# Side-chain requirements of a minibinder against a Bacteroidota PIN domain

A surface that mixes hydrophobic side chains with polar groups and charges poses a chemical problem: a binder must cover the former without burying the latter unpaired. This site, on a PIN domain-containing protein from Bacteroidota, presents that problem to a helical minibinder of 92 residues. All structures and effects on binding described here are computed rather than measured.

Target sequence: MKDREIKVIFDTNVWISFLIGKSLSKLKHLISNGVVKIVTTDQLLLEIKKVSQREKLKKYFPPDSVNDLIDLLESIAVKVEISPTHFVSRDPKDNFLLDLIDYAKADFLVTGDKDLLELNPFKTAQIVTPSTFASVLERY

Starting binder sequence: SSKKAERARLRAEAPERIEKISEDSDDRSILISAFELLFFFKDDREALKNMLEVFEDFVIDYSDEDSPDSKRFKSFLKAGIEFIKVLLEELQ

This is the structural model for those sequences.
Amino acid sequence: MKDREIKVIFDTNVWISFLIGKSLSKLKHLISNGVVKIVTTDQLLLEIKKVSQREKLKKYFPPDSVNDLIDLLESIAVKVEISPTHFVSRDPKDNFLLDLIDYAKADFLVTGDKDLLELNPFKTAQIVTPSTFASVLERY
Amino acid sequence: SSKKAERARLRAEAPERIEKISEDSDDRSILISAFELLFFFKDDREALKNMLEVFEDFVIDYSDEDSPDSKRFKSFLKAGIEFIKVLLEELQ
Repeated sequence: MKDREIKVIFDTNVWISFLIGKSLSKLKHLISNGVVKIVTTDQLLLEIKKVSQREKLKKYFPPDSVNDLIDLLESIAVKVEISPTHFVSRDPKDNFLLDLIDYAKADFLVTGDKDLLELNPFKTAQIVTPSTFASVLERY
Repeated sequence: SSKKAERARLRAEAPERIEKISEDSDDRSILISAFELLFFFKDDREALKNMLEVFEDFVIDYSDEDSPDSKRFKSFLKAGIEFIKVLLEELQ
């Protein structure tokens, strides 16, 4: 029996890491096989662009590669509109990721942020590190 | 099987090495996230080579820094380089 798609949010640093590797081949395979559905929002896409332009990092990210990632996400991810009226979070920069979990009913938030990891689980989602999430995916 | 044991050991050590690095600007946290993503790239030789190049470049960028935080970050980068090289050997 085939399980339903796993709705996954990757934080900004995880996306930047995919850009560093210049490869989304494993992720595209999981998406095409119906295992993973990427969830994102406009705020996250803007953050990817901003971080990729940092002085120490931008030499690893030719403009075409960042734009290609954004275009890919616009075409394949579930882009969810979140309300800016959610002011419950104590850390404003983490607030939109928690809102995105709630609005999208995400199954996973993948992050290295210890403040977010300590909230695990949050609503429908497990909040896990990238290495833990890689282990989850080995089952598929 | 010895490669499987080495990979399991390096994977088990990753959380401890990450915890020893002080949180700083987003640049260091990005490379910490990249290290944790190496399992996504383990079958992708080109991606692993790109990651190796970046880790090696950052070791050079930090070569003259002697603060305790910089020493810990350099140690983390060198461990990442060793792990990427193990993964590349598994693809031969």

Each design makes substitutions in the working design, the best binder so far, and is compared with it. Substitutions carry forward only where stated.

## 1. Leu37 to Phe and Lys42 to Arg

Binder Leu37 rests on target Val14, Ser17, Phe18 and Pro130, while Lys42 grazes target Glu138. For this variant, we would expect binding on par with the starting design's. Phe37 keeps those contacts except Ser17, and Arg42 forms a salt bridge with Glu138. The patch apparently accommodates a larger hydrophobic group.

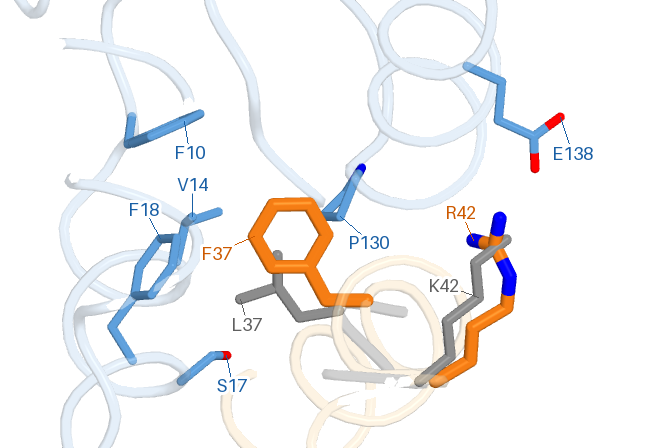
Leu37 to Phe and Lys42 to Arg, with old side chains gray, new ones orange, and target residues including Phe18, Pro130 and Glu138 blue. Here and below, any dashes link polar atoms that lie close in one sampled model; some don't hold up in repeat predictions, and the text doesn't count them.

## 2. Glu19 to Pro and Ile30 to Gln

Binder Glu19 brushes target Lys114, and Ile30 lies against target Asn13 and Ile16. With these substitutions, the binder's predicted hold loosens. No reliable bound arrangement emerges. Proline may distort the first helix, or glutamine may suit the nonpolar Ile16 poorly.

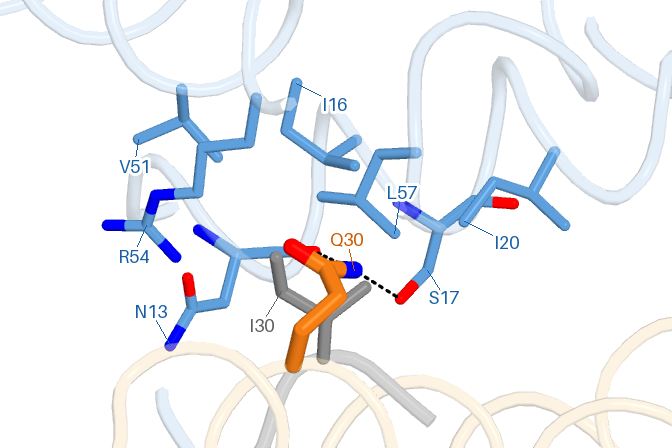
Ile30 to Gln near target Asn13, Ile16 and Ile20.

## 3. Ile30 to Arg and Asp44 to Gln

Binder Ile30 contacts target Asn13 and Ile16, and loop residue Asp44 hydrogen-bonds to target Ser23. The pair is likely very detrimental to binding. The binder's placement becomes uncertain. Burying arginine's charge is a plausible cost, although the loop change may contribute.

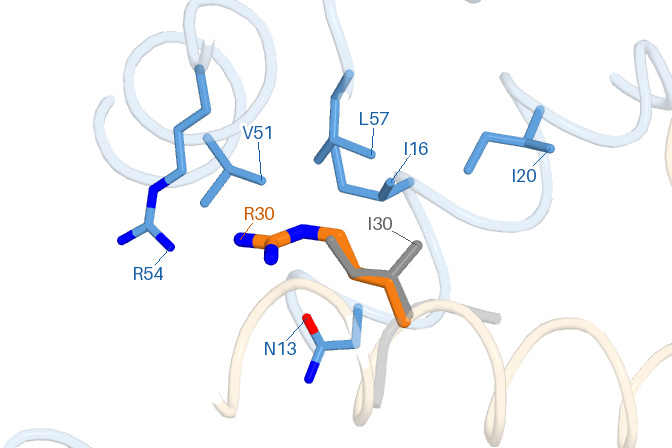
Ile30 to Arg near target Asn13, Ile16 and Arg54.

## 4. Ala8 to Lys and Ser29 to Gly

Binder Ala8 has no persistent target contact, while Ser29 hydrogen-bonds to target Asn13. Under this variant, interaction is predicted to be favoured, and both substitutions carry forward. Lys8 finds no lasting partner and Gly29 only skims Asn13, so the contacts do not explain the gain.

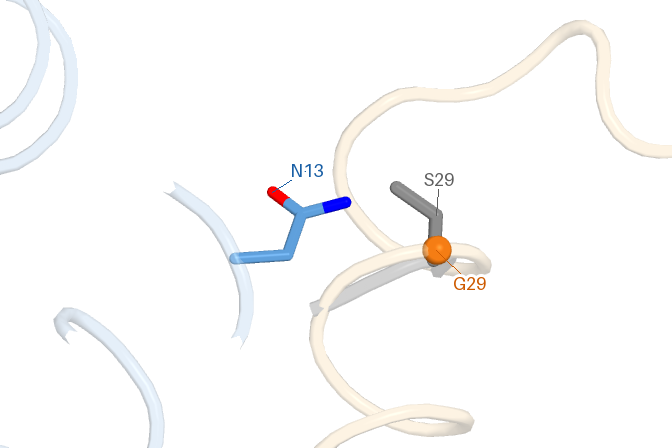
Ser29 to Gly beside target Asn13.

## 5. Asp27 to Glu and Phe41 to Asp

Binder Asp27 just reaches target Lys56, and Phe41 leans on target Phe18 and Lys26. We would expect this variant to bind about as well as the working design. Glu27 lies against target Lys56 and Leu57, Asp41 meets target Ser23, and binder Asp61 pairs with target Lys59. These gains may offset the lost aromatic packing.

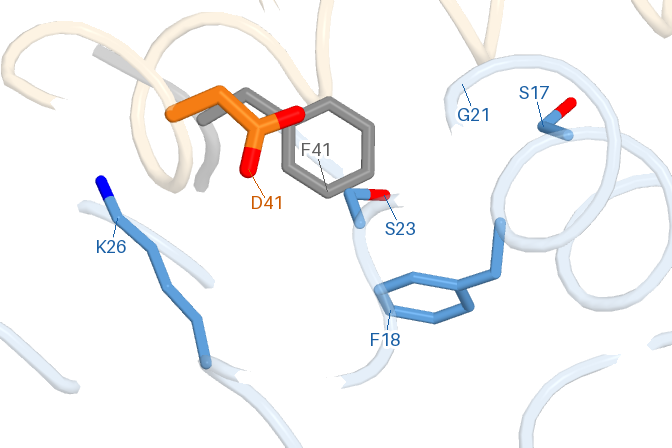
Phe41 to Asp near target Phe18, Ser23 and Lys26.

## 6. Ala34 to Asn and Phe40 to Glu

The backbone of binder Ala34 hydrogen-bonds to target Ser17, and Phe40 covers target Phe133, Ala134 and Leu137. With these substitutions, the modelled hold loosens greatly. The complex is poorly defined. A carboxylate probably fares badly on this hydrophobic patch, and asparagine may crowd the space alanine occupied.

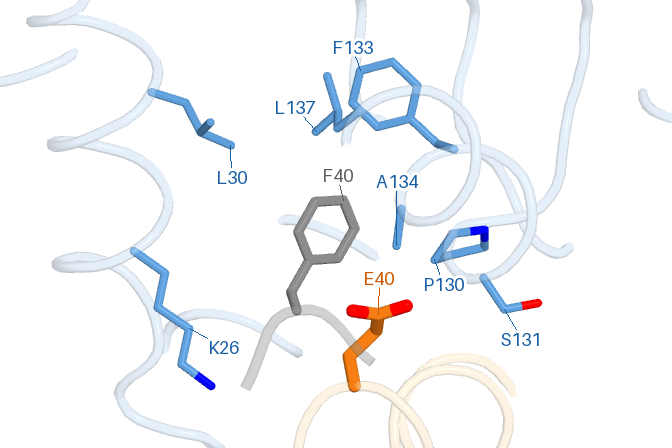
Phe40 to Glu near target Phe133, Ala134 and Leu137.

## 7. Glu36 to Met and Lys42 to His

Binder Glu36 touches target Pro130 and hydrogen-bonds to the backbone and side chain of target Ser131. Lys42 now forms a salt bridge with target Glu138. These substitutions are likely detrimental to binding. Met36 settles against target Gly112, Thr129 and Pro130 without the hydrogen bonds, and His42 loses the bridge. Added packing apparently cannot replace these polar interactions.

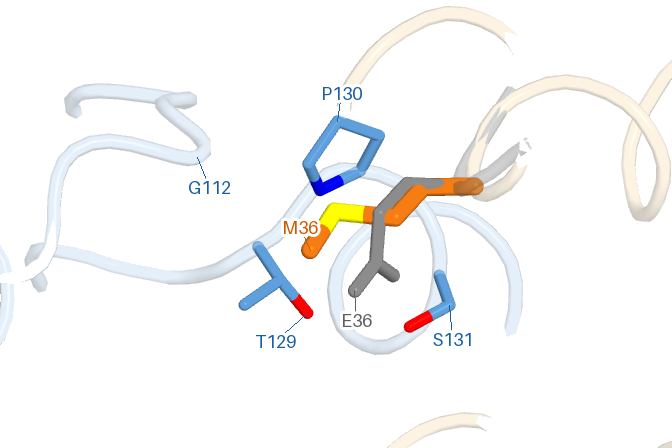
Glu36 to Met near target Gly112, Thr129, Pro130 and Ser131.

## 8. Ser33 to His and Asp61 to Asn

Binder Ser33 sits against target Asn13, whereas Asp61 has no consistent partner. Interaction is predicted to be strongly disfavoured under this variant. The binder cannot be placed reliably. Since only position 33 was in steady contact, crowding by histidine is the likelier cause.

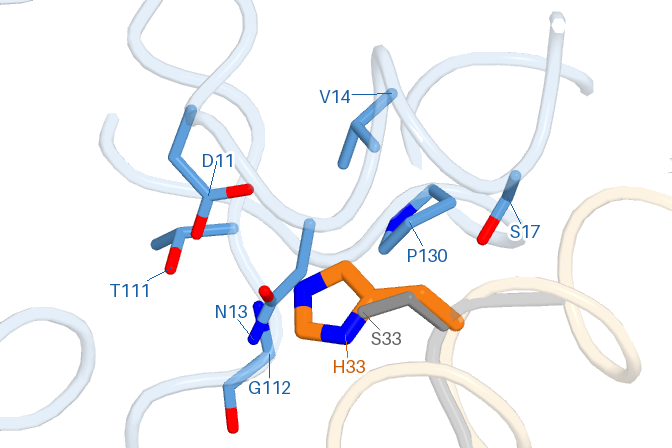
Ser33 to His near target Asn13, Val14 and Ser17.

## 9. Arg11 to Phe and Leu37 to Val

Binder Arg11 hydrogen-bonds to the backbone of target Ser131, and Leu37 contacts target Val14, Ser17, Phe18 and Pro130. We would expect stronger binding than the working design's, and both substitutions are kept. Phe11 rests on Ser131, Val37 retains its partners except Val14, and binder Phe40 gains contact with Phe18. The smaller valine may let the second helix settle closer, but neither substitution is tested alone.

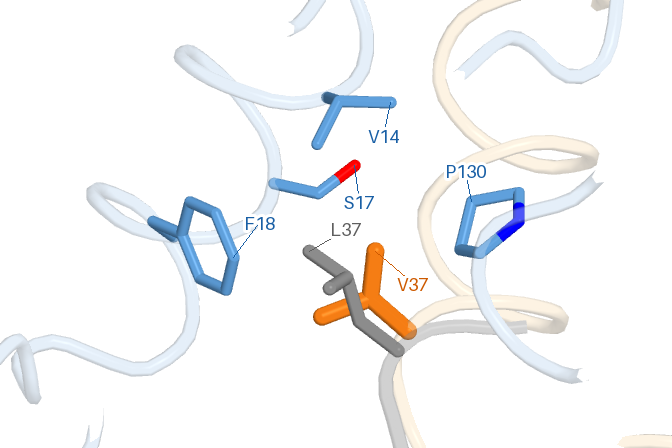
Leu37 to Val near target Val14, Ser17, Phe18 and Pro130.

## 10. Glu19 to Phe and Phe40 to His

Binder Glu19 hydrogen-bonds through its backbone to target Lys114, while Phe40 nestles among target Phe18, Pro130, Ala134 and Leu137. With this pair, the computed hold loosens sharply. No dependable binding mode remains. Histidine, though aromatic, may be too polar here; an effect of Phe19 cannot be excluded.

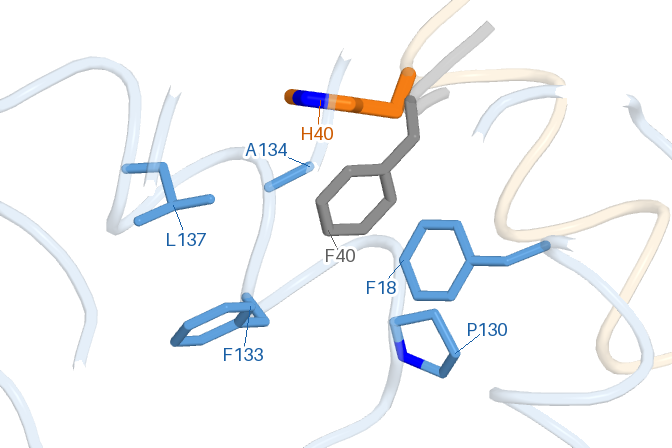
Phe40 to His near target Phe18, Pro130, Ala134 and Leu137.

## 11. Glu36 to Val and Asp44 to Ser

Binder Glu36 lies along target Thr129 and Pro130 and hydrogen-bonds to Ser131, while Asp44 hydrogen-bonds to target Ser23. The change is likely highly detrimental to binding. The bound geometry is unresolved. Valine's side chain cannot hydrogen-bond to Ser131, and serine may substitute poorly in the loop.

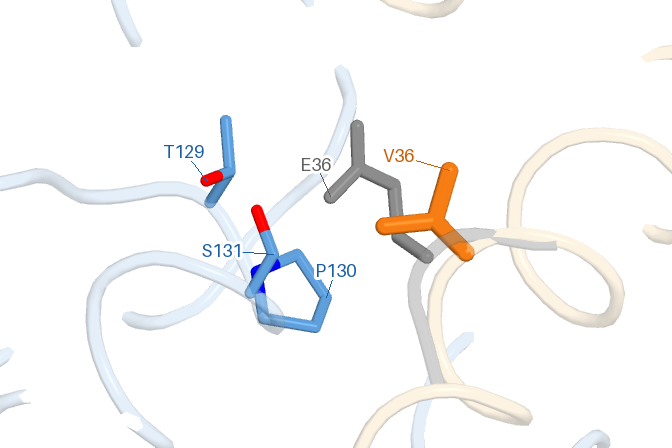
Glu36 to Val near target Thr129, Pro130 and Ser131.

## 12. Glu36 to Asp and Asn50 to Asp

Binder Glu36 engages target Thr129 through Ser131. Asn50 hydrogen-bonds to the backbone of target Gly21 and touches target Lys22. Under this variant, interaction is expected to be heavily disfavoured. Asp36 retains only Pro130, and Asp50 only Lys22. Asp36 keeps the charge but probably lacks the reach, while Asp50 has no amide to donate a hydrogen bond.

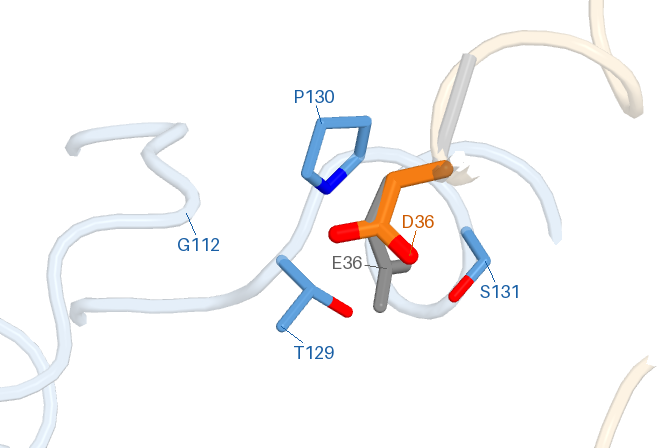
Glu36 to Asp near target Thr129, Pro130 and Ser131.

## 13. Asp27 to Pro and Phe40 to His

Binder Asp27 now forms a salt bridge with target Lys56, and Phe40 contacts target Phe18, Pro130, Ala134 and Leu137. We would expect far weaker binding than the working design's. The binder's position is again uncertain. Another large loss involving His40 casts suspicion on that residue, although proline removes a charge and may disturb the helix.

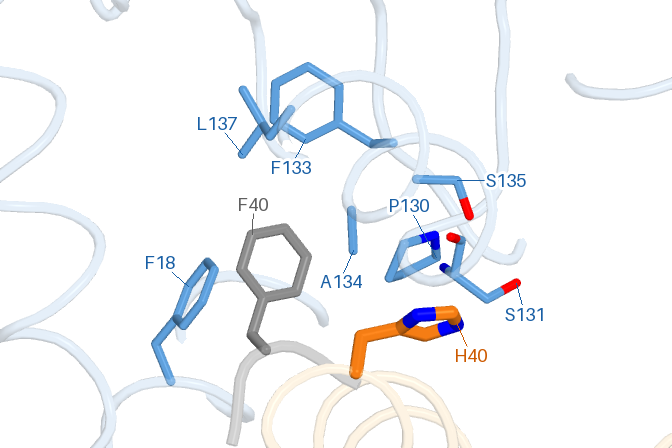
Phe40 to His near target Phe18, Phe133, Ala134 and Leu137.

## 14. Phe41 to Leu and Lys42 to Arg

Binder Phe41 contacts target Phe18 and Gly21, and Lys42 pairs with target Glu138. With these substitutions, the predicted hold is essentially unchanged. Leu41 still meets Phe18 and Arg42 preserves the salt bridge, so similar chemistry seems to suffice.

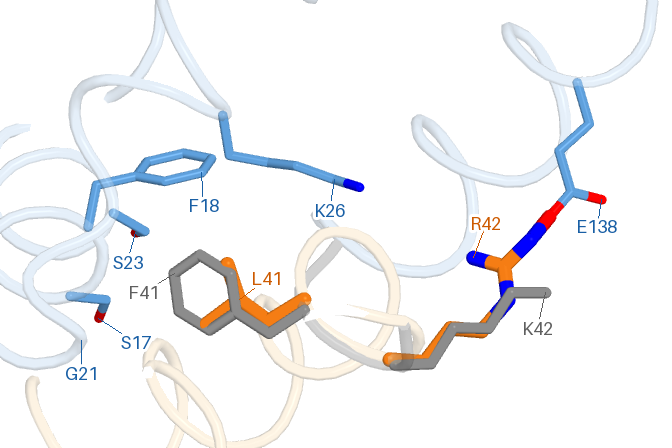
Phe41 to Leu and Lys42 to Arg near target Phe18, Gly21 and Glu138.

## 15. Asp26 to Glu and Met51 to Tyr

Binder Asp26 forms a salt bridge with target Arg54, and Met51 lies over target Ser17, Ile20 and Gly21. The pair is likely beneficial for binding and joins the working design. Glu26 keeps the bridge, though it approaches the like charge of target Glu47. Tyr51 preserves the packing and hydrogen-bonds to the Ser17 backbone, while binder Ala34 loses its bond to Ser17. Tyrosine's combination of ring and hydroxyl may explain the gain, but Glu26 could share the credit.

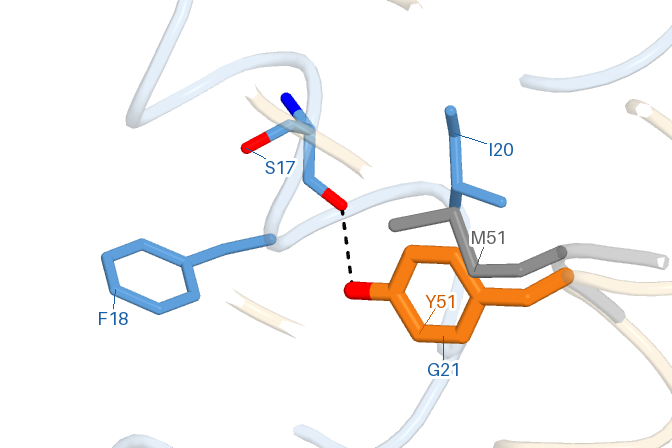
Met51 to Tyr near target Ser17, Ile20 and Gly21.

## 16. Glu23 to Thr and Asp24 to Lys

In a binder loop, Glu23 touches target Lys114 and lies near the similarly charged target Asp113, while Asp24 has no stable contact. Interaction is predicted to be largely unaffected under this variant. Neither new residue engages the target persistently. Relief of repulsion may balance the lost contact.

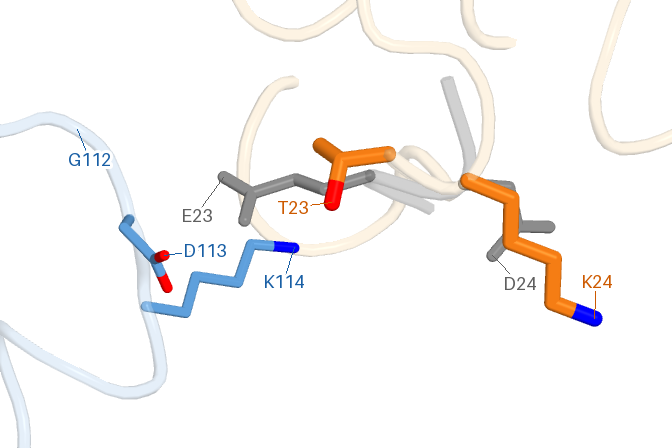
Glu23 to Thr and Asp24 to Lys near target Gly112, Asp113 and Lys114.

## What the target asks of a binder

Design 15 is the best overall and is predicted to bind far better than the start, with a confidently modelled interface. It carries Ala8 to Lys, Arg11 to Phe, Asp26 to Glu, Ser29 to Gly, Leu37 to Val and Met51 to Tyr.

Final binder sequence: SSKKAERKRLFAEAPERIEKISEDSEDRGILISAFEVLFFFKDDREALKNYLEVFEDFVIDYSDEDSPDSKRFKSFLKAGIEFIKVLLEELQ

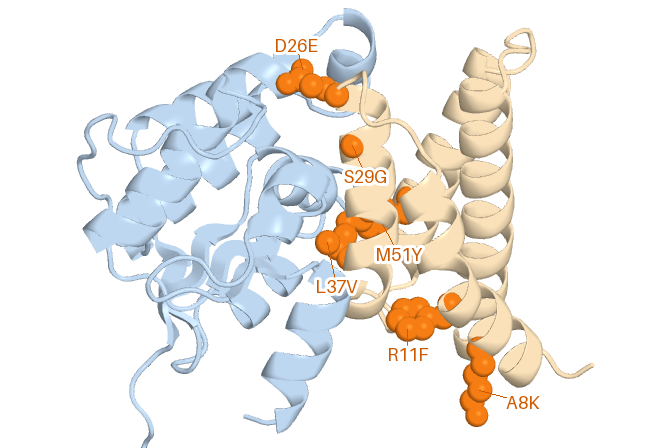
The final complex, with the target pale blue, the binder pale orange and side chains that differ from the start as orange spheres.

The binder's second and third helices carry most of the interface. Because substitutions come in pairs, individual preferences remain inferences. On the second helix, the predictions favour nonpolar Ile30 against target Ile16, a small residue at position 33, Glu36 reaching target Ser131, and Phe40 on the hydrophobic patch around target Ala134. Position 37 accepts hydrophobic side chains of several sizes, position 41 is more permissive, and acids at positions 26 and 27 complement target Arg54 and Lys56. On the third helix, the predictions favour Asn50 and Tyr51, which combine packing with hydrogen bonds to the target backbone.

They disfavour designs that put polar or charged residues at binder positions 30 or 40, add bulk at 33, or replace Glu36 with a shorter or nonpolar side chain.